Editing an antibody Fv against mouse FKBP7

The target was the FKBP-type domain of mouse peptidyl-prolyl cis-trans isomerase FKBP7: GDLLNAHYDGYLAKDGSKFYCSRTQDEGHPKWFVLGVGHVIKGLDIAMMDMCPGEKRKVIIPPSFAYGKEGYAEGKIPPNATLMFEIELYAVT

The starting binder was an antibody Fv, with a heavy and a light variable domain: VH: QVQLVQSGAEVKKPGSSVKVSCKASGYTFTVDIRHWVRQAPGQGLEWIGYIVLSVGHTEYNQKFKDKATITADESTNTAYMELSSLRSEDTAVYYCARVNNPLWYWGQGTLVTVSS VL: DIQMTQSPSTLSASVGDRVTITCSASSSLSYVHWYQQKPGKAPKLLIYTTDKLHSGVPARFSGSGSGTEFTLTISSLQPDDFATYYCHQTDYEPQTFGQGTKVEVK

Co-folded model of the target and the binder:
């Protein structure tokens, strides 16, 4: 339920393709979101639960905690894709 | 400029193991991923698996799950593949490849010959 | 596993011929890559993402296709083009290659 402020970038683990960059959105401001309510994929929720403000972390997210068999974004994230995210957490309120 | 250099050819007896290395030089990628591919004599290409160097994550072709173990040492930009319980059918050239999506950069290959 | 079937498996051709190699996938793919391989050498990337020439690849090479059918074309075969060609899919694990097409002197 905490409100988090973070930047995160998403990559496909298989080839390093970057499919998401928070820094290219909202004029480069870190994203605000509520933890644990489905604002982000399950794997990101879990990863950020034990992060501290100021922490940077690289995480591997299996497809069951990401986009599963369906994929996302018209094949930009293919079915059963394992993801790697780089997360930078700025604040927890 | 990306270059991959693999360890030299190996001749092994059945039942033994071999560890092949793959060192990258040149440009550094944010996400450094090494794939392994084999080619038996006169045959096509077979994907074995990959490792993400920074976090140690591996994925394997199920066919090779009990044969190959992929590891890495990020500090030296080197990936390794160990083949266990070698059989004559494991005779092949083993390639590593580094991907900078969508481009693939291949090492020179390492011939592993298994013969009694 | 995704089967990648190349046709033909072997092709005899002369310098100057137009050569067409096809790659048929058992499921729809986003794209394929094409490689050239000569004996004793590592595969060399020719075409990436179906239709894009890798740097330094001659313009006589081209790629096309979508879904389950992909084609590599050499518009006018040169002596340097006698080699084996492979298509490669990366959408699904295990990643798979076609069985190869050997282009040899007629």
């Amino acid at each position: 339920g905490d409100l988090l402020n973070a930047h995160y970038d998403g990559y496909l683990a298989k080839d390093g393709s970057k499919f998401y960059c928070s820094r290219t959105q909202d004029e480069g401001h870190p994203k605000w979101f509520v933890l644990g309510v489905g604002h982000v994929i399950k794997g990101l929720d879990i990863a950020m639960m034990d992060m501290c403000p100021g922490e940077k972390r690289k995480v591997i997210i299996p497809p069951s905690f990401a986009y599963g068999k369906e994929g996302y974004a018209e094949g930009k994230i293919p079915p059963n894709a394992t993801l790697m995210f780089e997360i930078e957490l700025y604040a927890v309120t | 400029q990306v270059q991959l250099v693999q360890s030299g050819a190996e001749v092994k007896k059945p039942g033994s193991s071999v560890k092949v290395s793959c060192k990258a030089s040149g440009y550094t990628f944010t996400v450094d991923i090494r794939h392994w591919v084999r080619q038996a004599p006169g045959q096509g290409l077979e994907w074995i698996g990959y490792i993400v160097l920074s976090v140690g994550h591996t994925e394997y072709n199920q066919k090779f799950k009990d044969k190959a173990t992929i590891t890495a040492d990020e500090s030296t930009n080197t990936a390794y593949m160990e083949l266990s319980s070698l059989r004559s059918e494991d005779t092949a050239v083993y390639y590593c490849a580094r991907v900078n999506n969508p481009l693939w950069y291949w090492g020179q290959g390492t011939l592993v010959t298994v013969s009694s | 596993d995704i089967q990648m079937t190349q046709s033909p498996s072997t092709l005899s051709a002369s310098v100057g011929d137009r050569v067409t190699i096809t790659c048929s996938a058992s499921s729809s793919l986003s794209y394929v890559h094409w490689y050239q391989q000569k004996p004793g050498k590592a595969p060399k990337l020719l075409i990436y993402t179906t239709d894009k020439l890798h740097s330094g690849v001659p313009a006589r090479f081209s790629g096309s296709g979508s879904g389950t059918e992909f084609t590599l074309t050499i518009s006018s075969l040169q002596p340097d083009d006698f080699a084996t060609y492979y298509c490669h899919q990366t959408d699904y694990e295990p990643q798979t290659f076609g069985q190869g097409t050997k282009v040899e002197v007629k």

The site centred on a target loop running from Ala13 to Lys18. Around it lay Tyr11, Lys58, Ile60, Met84 and Glu86 on strands, and Gly75, Pro78, Pro79 and Thr82 in other loops. Binder residues here are always called heavy or light, numbered sequentially along each chain. All structures and outcomes were computed, with no binding measurements behind them. Each step edited the parent, meaning the best design so far, and was compared with it.

We began with heavy His57Tyr, and predicted binding stayed level. In CDR-H2, the histidine had rested against the target's Ile60 and Thr82, and tyrosine did the same. Either flat ring could apparently cover this patch, and the hydroxyl found no new partner. The starting design remained the parent.

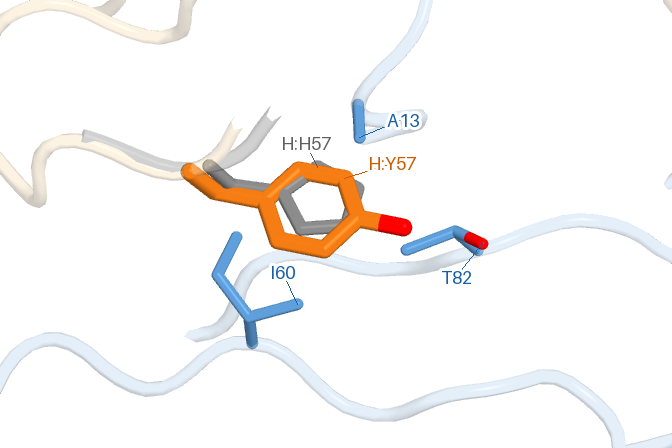
Heavy His57Tyr with target Ala13, Ile60 and Thr82, showing the old side chain in gray, the new one in orange and the target's residues in blue. The close-ups each come from a single predicted structure, whose polar contacts are dashed; a bond that most other predictions lack is treated as absent in the text.

Heavy Thr30Lys made no appreciable difference to the prediction. This CDR-H1 threonine had only grazed the target's Tyr11, Lys58 and Glu86, whereas the longer, positive lysine formed a salt bridge with Glu86. Meanwhile, heavy Asn101 lost its hydrogen bond to target Ser17. The changes may have cancelled, or the bridge may have been worth little in competition with water. The edit was not kept.

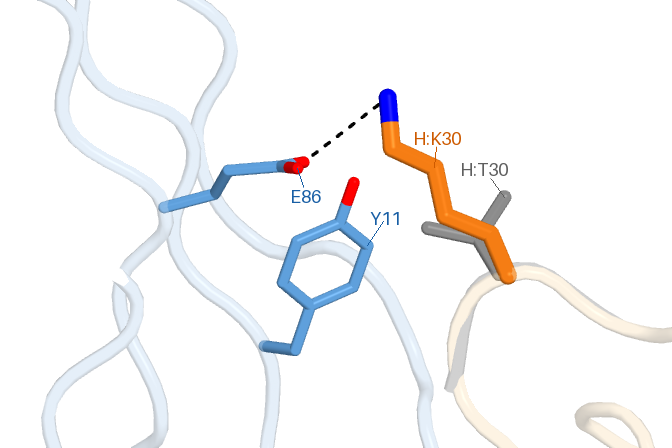
Heavy Thr30Lys with target Tyr11 and Glu86.

With light Glu93Met, the predicted outcome was again a tie. The glutamate in CDR-L3 had no lasting contact with the target. Methionine lay against target Lys14, whose long hydrocarbon stem can accept a nonpolar neighbour, and heavy Thr30 settled against target Tyr11. The added contact brought no clear benefit, so the parent stood.

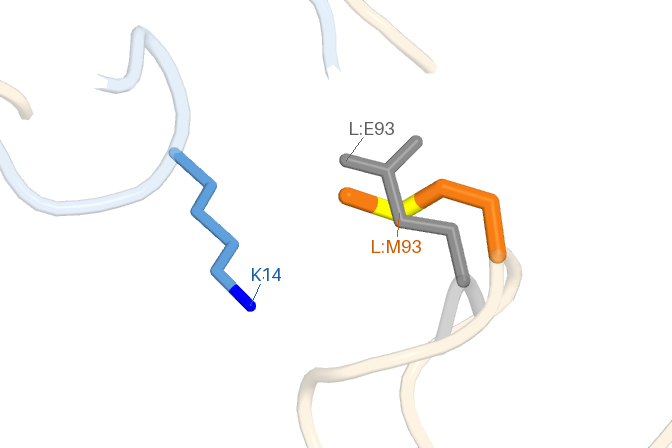
Light Glu93Met with target Lys14.

Heavy Glu59Val brought a large predicted loss. The glutamate, in CDR-H2, had made a hydrogen bond to target Thr82, and with valine the complex could no longer be modelled reliably. A short nonpolar side chain cannot make that bond, which may be part of the reason, although there was no trustworthy structure to confirm it. Glutamate stayed.

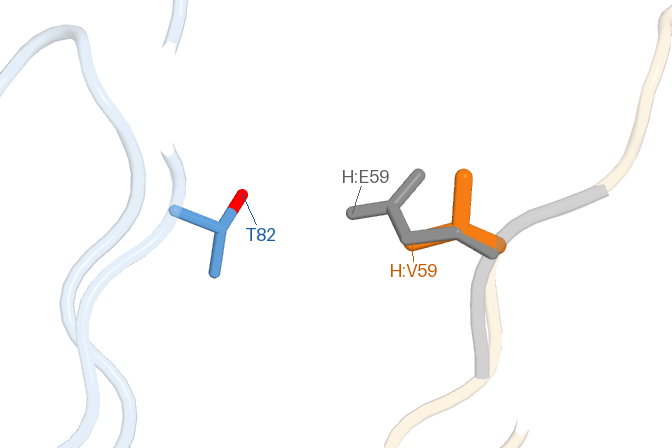
Heavy Glu59Val with target Thr82.

Next came heavy Val31Ala, and predicted binding fell sharply. This CDR-H1 valine had nestled against the target's Tyr11, Gly16 and Met84, a largely nonpolar patch where the loop meets the strands. The alanine variant found no dependable placement on the target. A lone methyl group was probably too small to fill the space, and the edit was discarded.

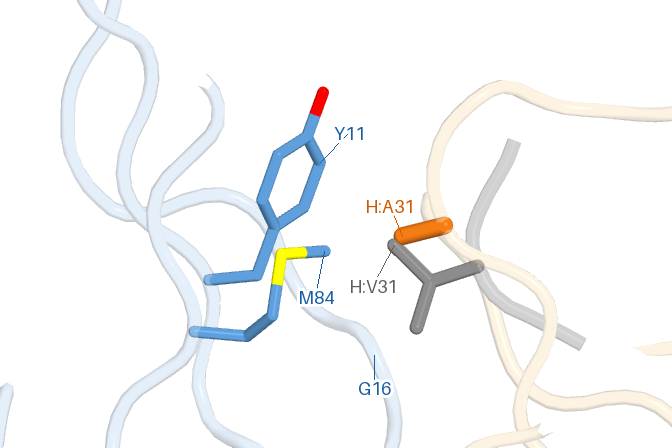
Heavy Val31Ala with target Tyr11, Gly16 and Met84.

The edit heavy His35Asn also produced a large predicted loss. From the end of CDR-H1, histidine had formed a hydrogen bond with the backbone of target Lys14. With asparagine, the binding arrangement became uncertain. Asparagine can make hydrogen bonds too, but it is shorter, so reach and geometry plausibly mattered as much as polarity. Histidine was retained.

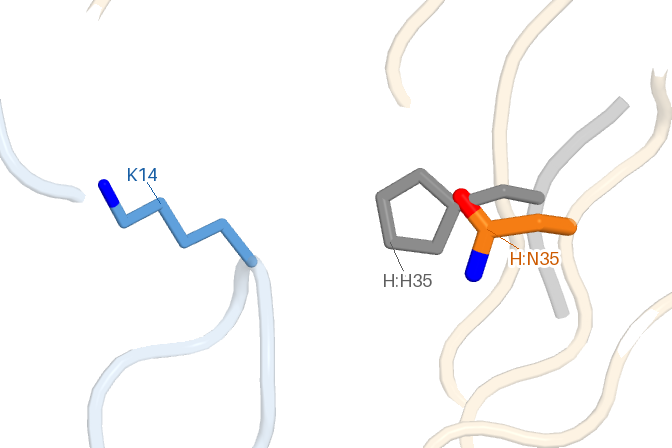
Heavy His35Asn with target Lys14.

For heavy Val99His, the prediction was a steep loss. Valine in CDR-H3 had sat against target Asp15, and the histidine variant gave no reliable complex. A polar ring might seem a good partner for aspartate, but it likely needed more room than this position offered. The parent was still the starting design.

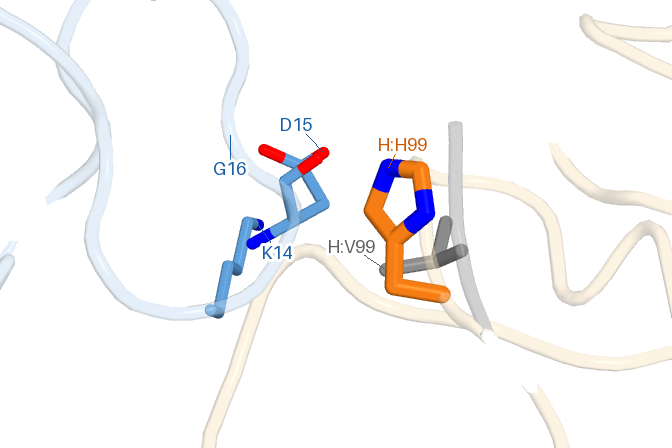
Heavy Val99His, laid onto the earlier design's pose, with target Lys14, Asp15 and Gly16.

Heavy Ser54Gly left predicted binding essentially unchanged. The serine in CDR-H2 had just brushed target Lys58. Glycine made no persistent contact, while the backbone of heavy Thr30 picked up a hydrogen bond to that lysine. The serine side chain seemed to contribute little, but removing it offered no advantage, so it stayed.

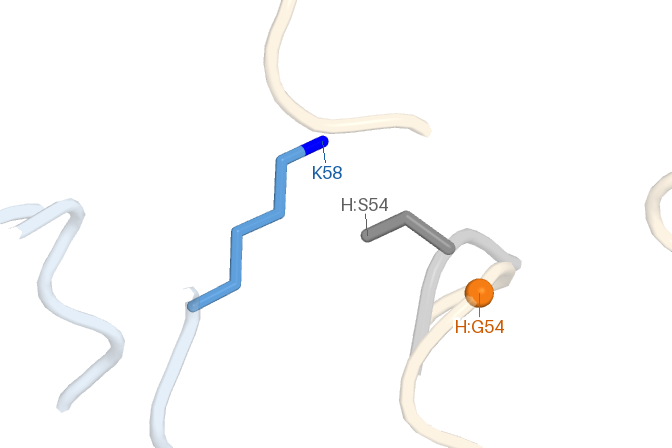
Heavy Ser54Gly with target Lys58.

Heavy Ile33Val gave a predicted gain. Isoleucine in CDR-H1 had pressed against the target's Lys14 and Asp15, and valine kept both partners. Elsewhere, heavy Thr30 came to rest on target Tyr11, and heavy Asn101 gave up its hydrogen bond to target Ser17. Both shifts had appeared separately in neutral steps, so the contacts did not readily explain the gain. Valine has the same branched character with one carbon fewer, and perhaps let the target loop sit more comfortably. This design became the parent.

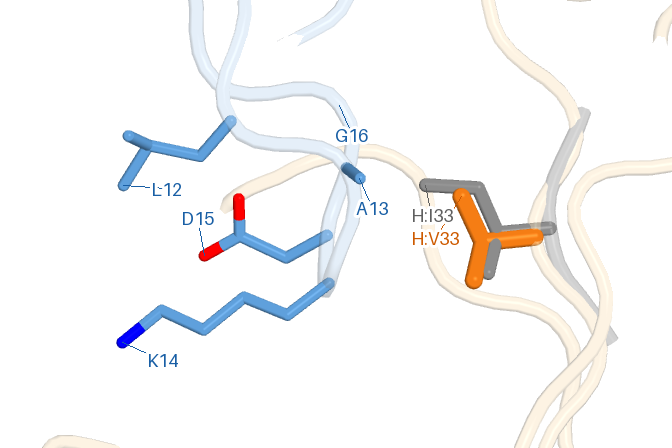
Heavy Ile33Val with target Leu12, Ala13, Lys14, Asp15 and Gly16.

On that parent, heavy Val31Ile was neutral in the prediction. Isoleucine touched the same target residues as valine: Tyr11, Gly16 and Met84. Taken with the alanine result, this suggested that the patch needed a nonpolar side chain of at least valine's size, and tolerated an extra carbon without rewarding it. Valine was kept.

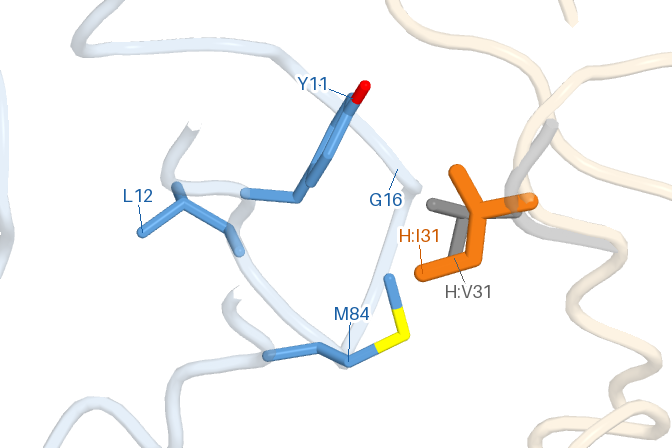
Heavy Val31Ile with target Tyr11, Leu12, Gly16 and Met84.

A predicted gain came with heavy Pro102Ala. The CDR-H3 proline had made no consistent contact, whereas the alanine's backbone formed a hydrogen bond with the backbone of target Asp15. Proline lacks an amide hydrogen and restricts the chain's shape, so replacing it plausibly supplied a donor and let the loop adjust. Heavy Asn101 no longer leaned on the target's Asp15 and Ser17. Light Thr90, whose backbone already bonded to target Lys14, added further hydrogen bonding and packing there. The new parent carried heavy Ile33Val + Pro102Ala.

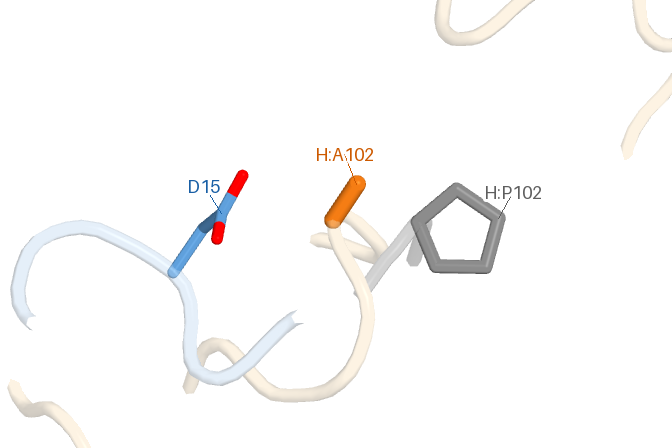
Heavy Pro102Ala with target Asp15.

Heavy Ser54Trp led to a predicted loss. Where serine had only skimmed target Lys58, tryptophan lay against it, but light Tyr92 lost its contact with target Pro79. The bulky ring may have shifted the Fv enough to disturb the other side of the interface. Since glycine had been tolerated, this position seemed to suit small residues. The edit was dropped.

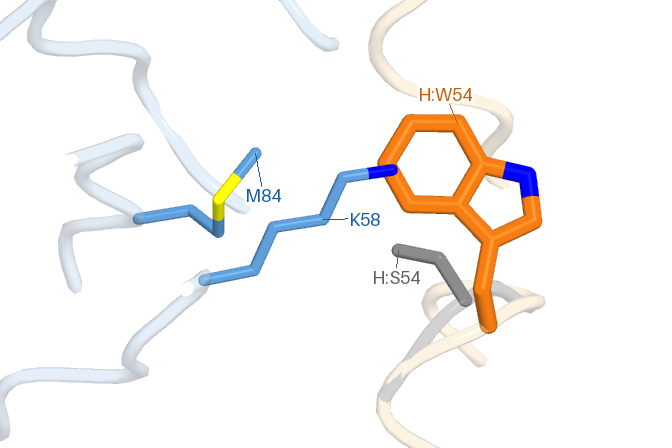
Heavy Ser54Trp with target Lys58 and Met84.

With heavy Tyr50Ser, too, the prediction was a loss. The CDR-H2 tyrosine had covered the target's Ala13 and Lys14, and serine maintained no contact with the target. Light Tyr31 gained a hydrogen bond to target Lys14, but that apparently could not replace an aromatic face lying against the alanine's methyl group and the lysine's stem. The parent was unchanged.

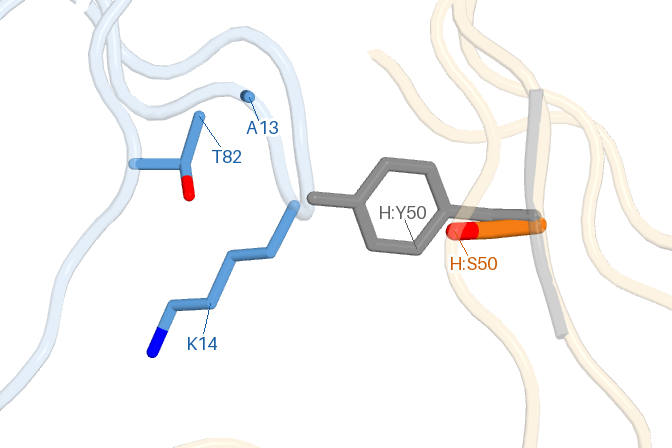
Heavy Tyr50Ser with target Ala13, Lys14 and Thr82.

At the same position, heavy Tyr50Trp caused a large predicted loss. Tryptophan kept tyrosine's contacts with the target's Ala13 and Lys14 and extended to Thr82. Heavy Glu59 also regained its hydrogen bond to target Thr82, which had lapsed in the parent. These contacts did not account for the result. With both a smaller and a larger residue faring worse, the likely reading was that tyrosine's particular size and shape suited the space, and it was retained.

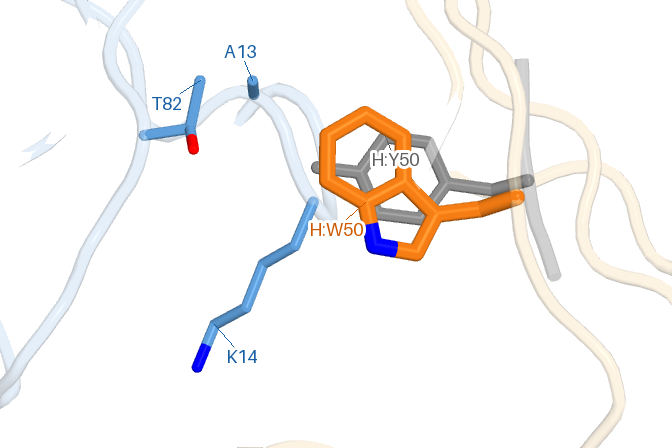
Heavy Tyr50Trp with target Ala13, Lys14 and Thr82.

Heavy Val33Tyr was a severe predicted loss. Valine had fitted against the target's Lys14 and Asp15, but with tyrosine no convincing complex emerged. Predicted binding at this position thus declined from valine to isoleucine to tyrosine, consistent with a tight space beside the target loop. Valine stayed.

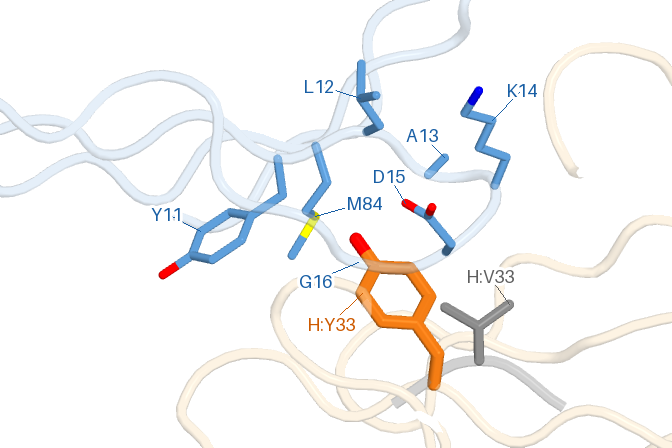
Heavy Val33Tyr with target Tyr11, Leu12, Ala13, Lys14, Asp15, Gly16 and Met84.

The best design overall carried heavy Ile33Val + Pro102Ala, a large predicted gain over the start, and its interface was modelled with confidence.

Its sequence was: VH: QVQLVQSGAEVKKPGSSVKVSCKASGYTFTVDVRHWVRQAPGQGLEWIGYIVLSVGHTEYNQKFKDKATITADESTNTAYMELSSLRSEDTAVYYCARVNNALWYWGQGTLVTVSS VL: DIQMTQSPSTLSASVGDRVTITCSASSSLSYVHWYQQKPGKAPKLLIYTTDKLHSGVPARFSGSGSGTEFTLTISSLQPDDFATYYCHQTDYEPQTFGQGTKVEVK

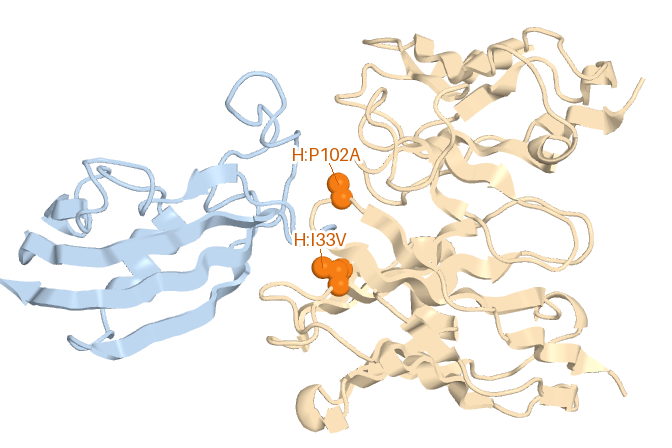
The whole final complex, with the target in pale blue, the binder in pale orange and the side chains that differ from the start as orange spheres.

What the predictions favored was a close fit around the target's Ala13, Lys14 and Asp15. That meant tyrosine at heavy 50, compact valines at heavy 33 and 99, and histidine at heavy 35 to reach the backbone of target Lys14. Alanine was preferred to proline at heavy 102, where it joined heavy Asn101 in backbone bonding to target Asp15. Light Thr90 and Asp91 also held target Lys14, the aspartate through a salt bridge, though neither was edited.

Beside that loop, the target's Tyr11, Gly16 and Met84 patch favored valine or isoleucine at heavy 31, and its Ile60 and Thr82 accepted histidine or tyrosine at heavy 57. Heavy 59 did much better with glutamate than valine, even though its hydrogen bond was not a steady feature of the final model. Further nonpolar contact, left untested, came from heavy Val52 and Val55 on the target's Ala13, Lys58 and Ile60, and from light Tyr92 on target Pro79.

The predictions argued against bulkier rings at heavy 33, 50, 54 and 99, and against shortening heavy 31, 35 or 50. Extra contacts from heavy 30 or light 93 earned nothing clear. Both predicted gains came from smaller residues facing the central target loop, which suggested that fit and backbone access mattered more here than added surface.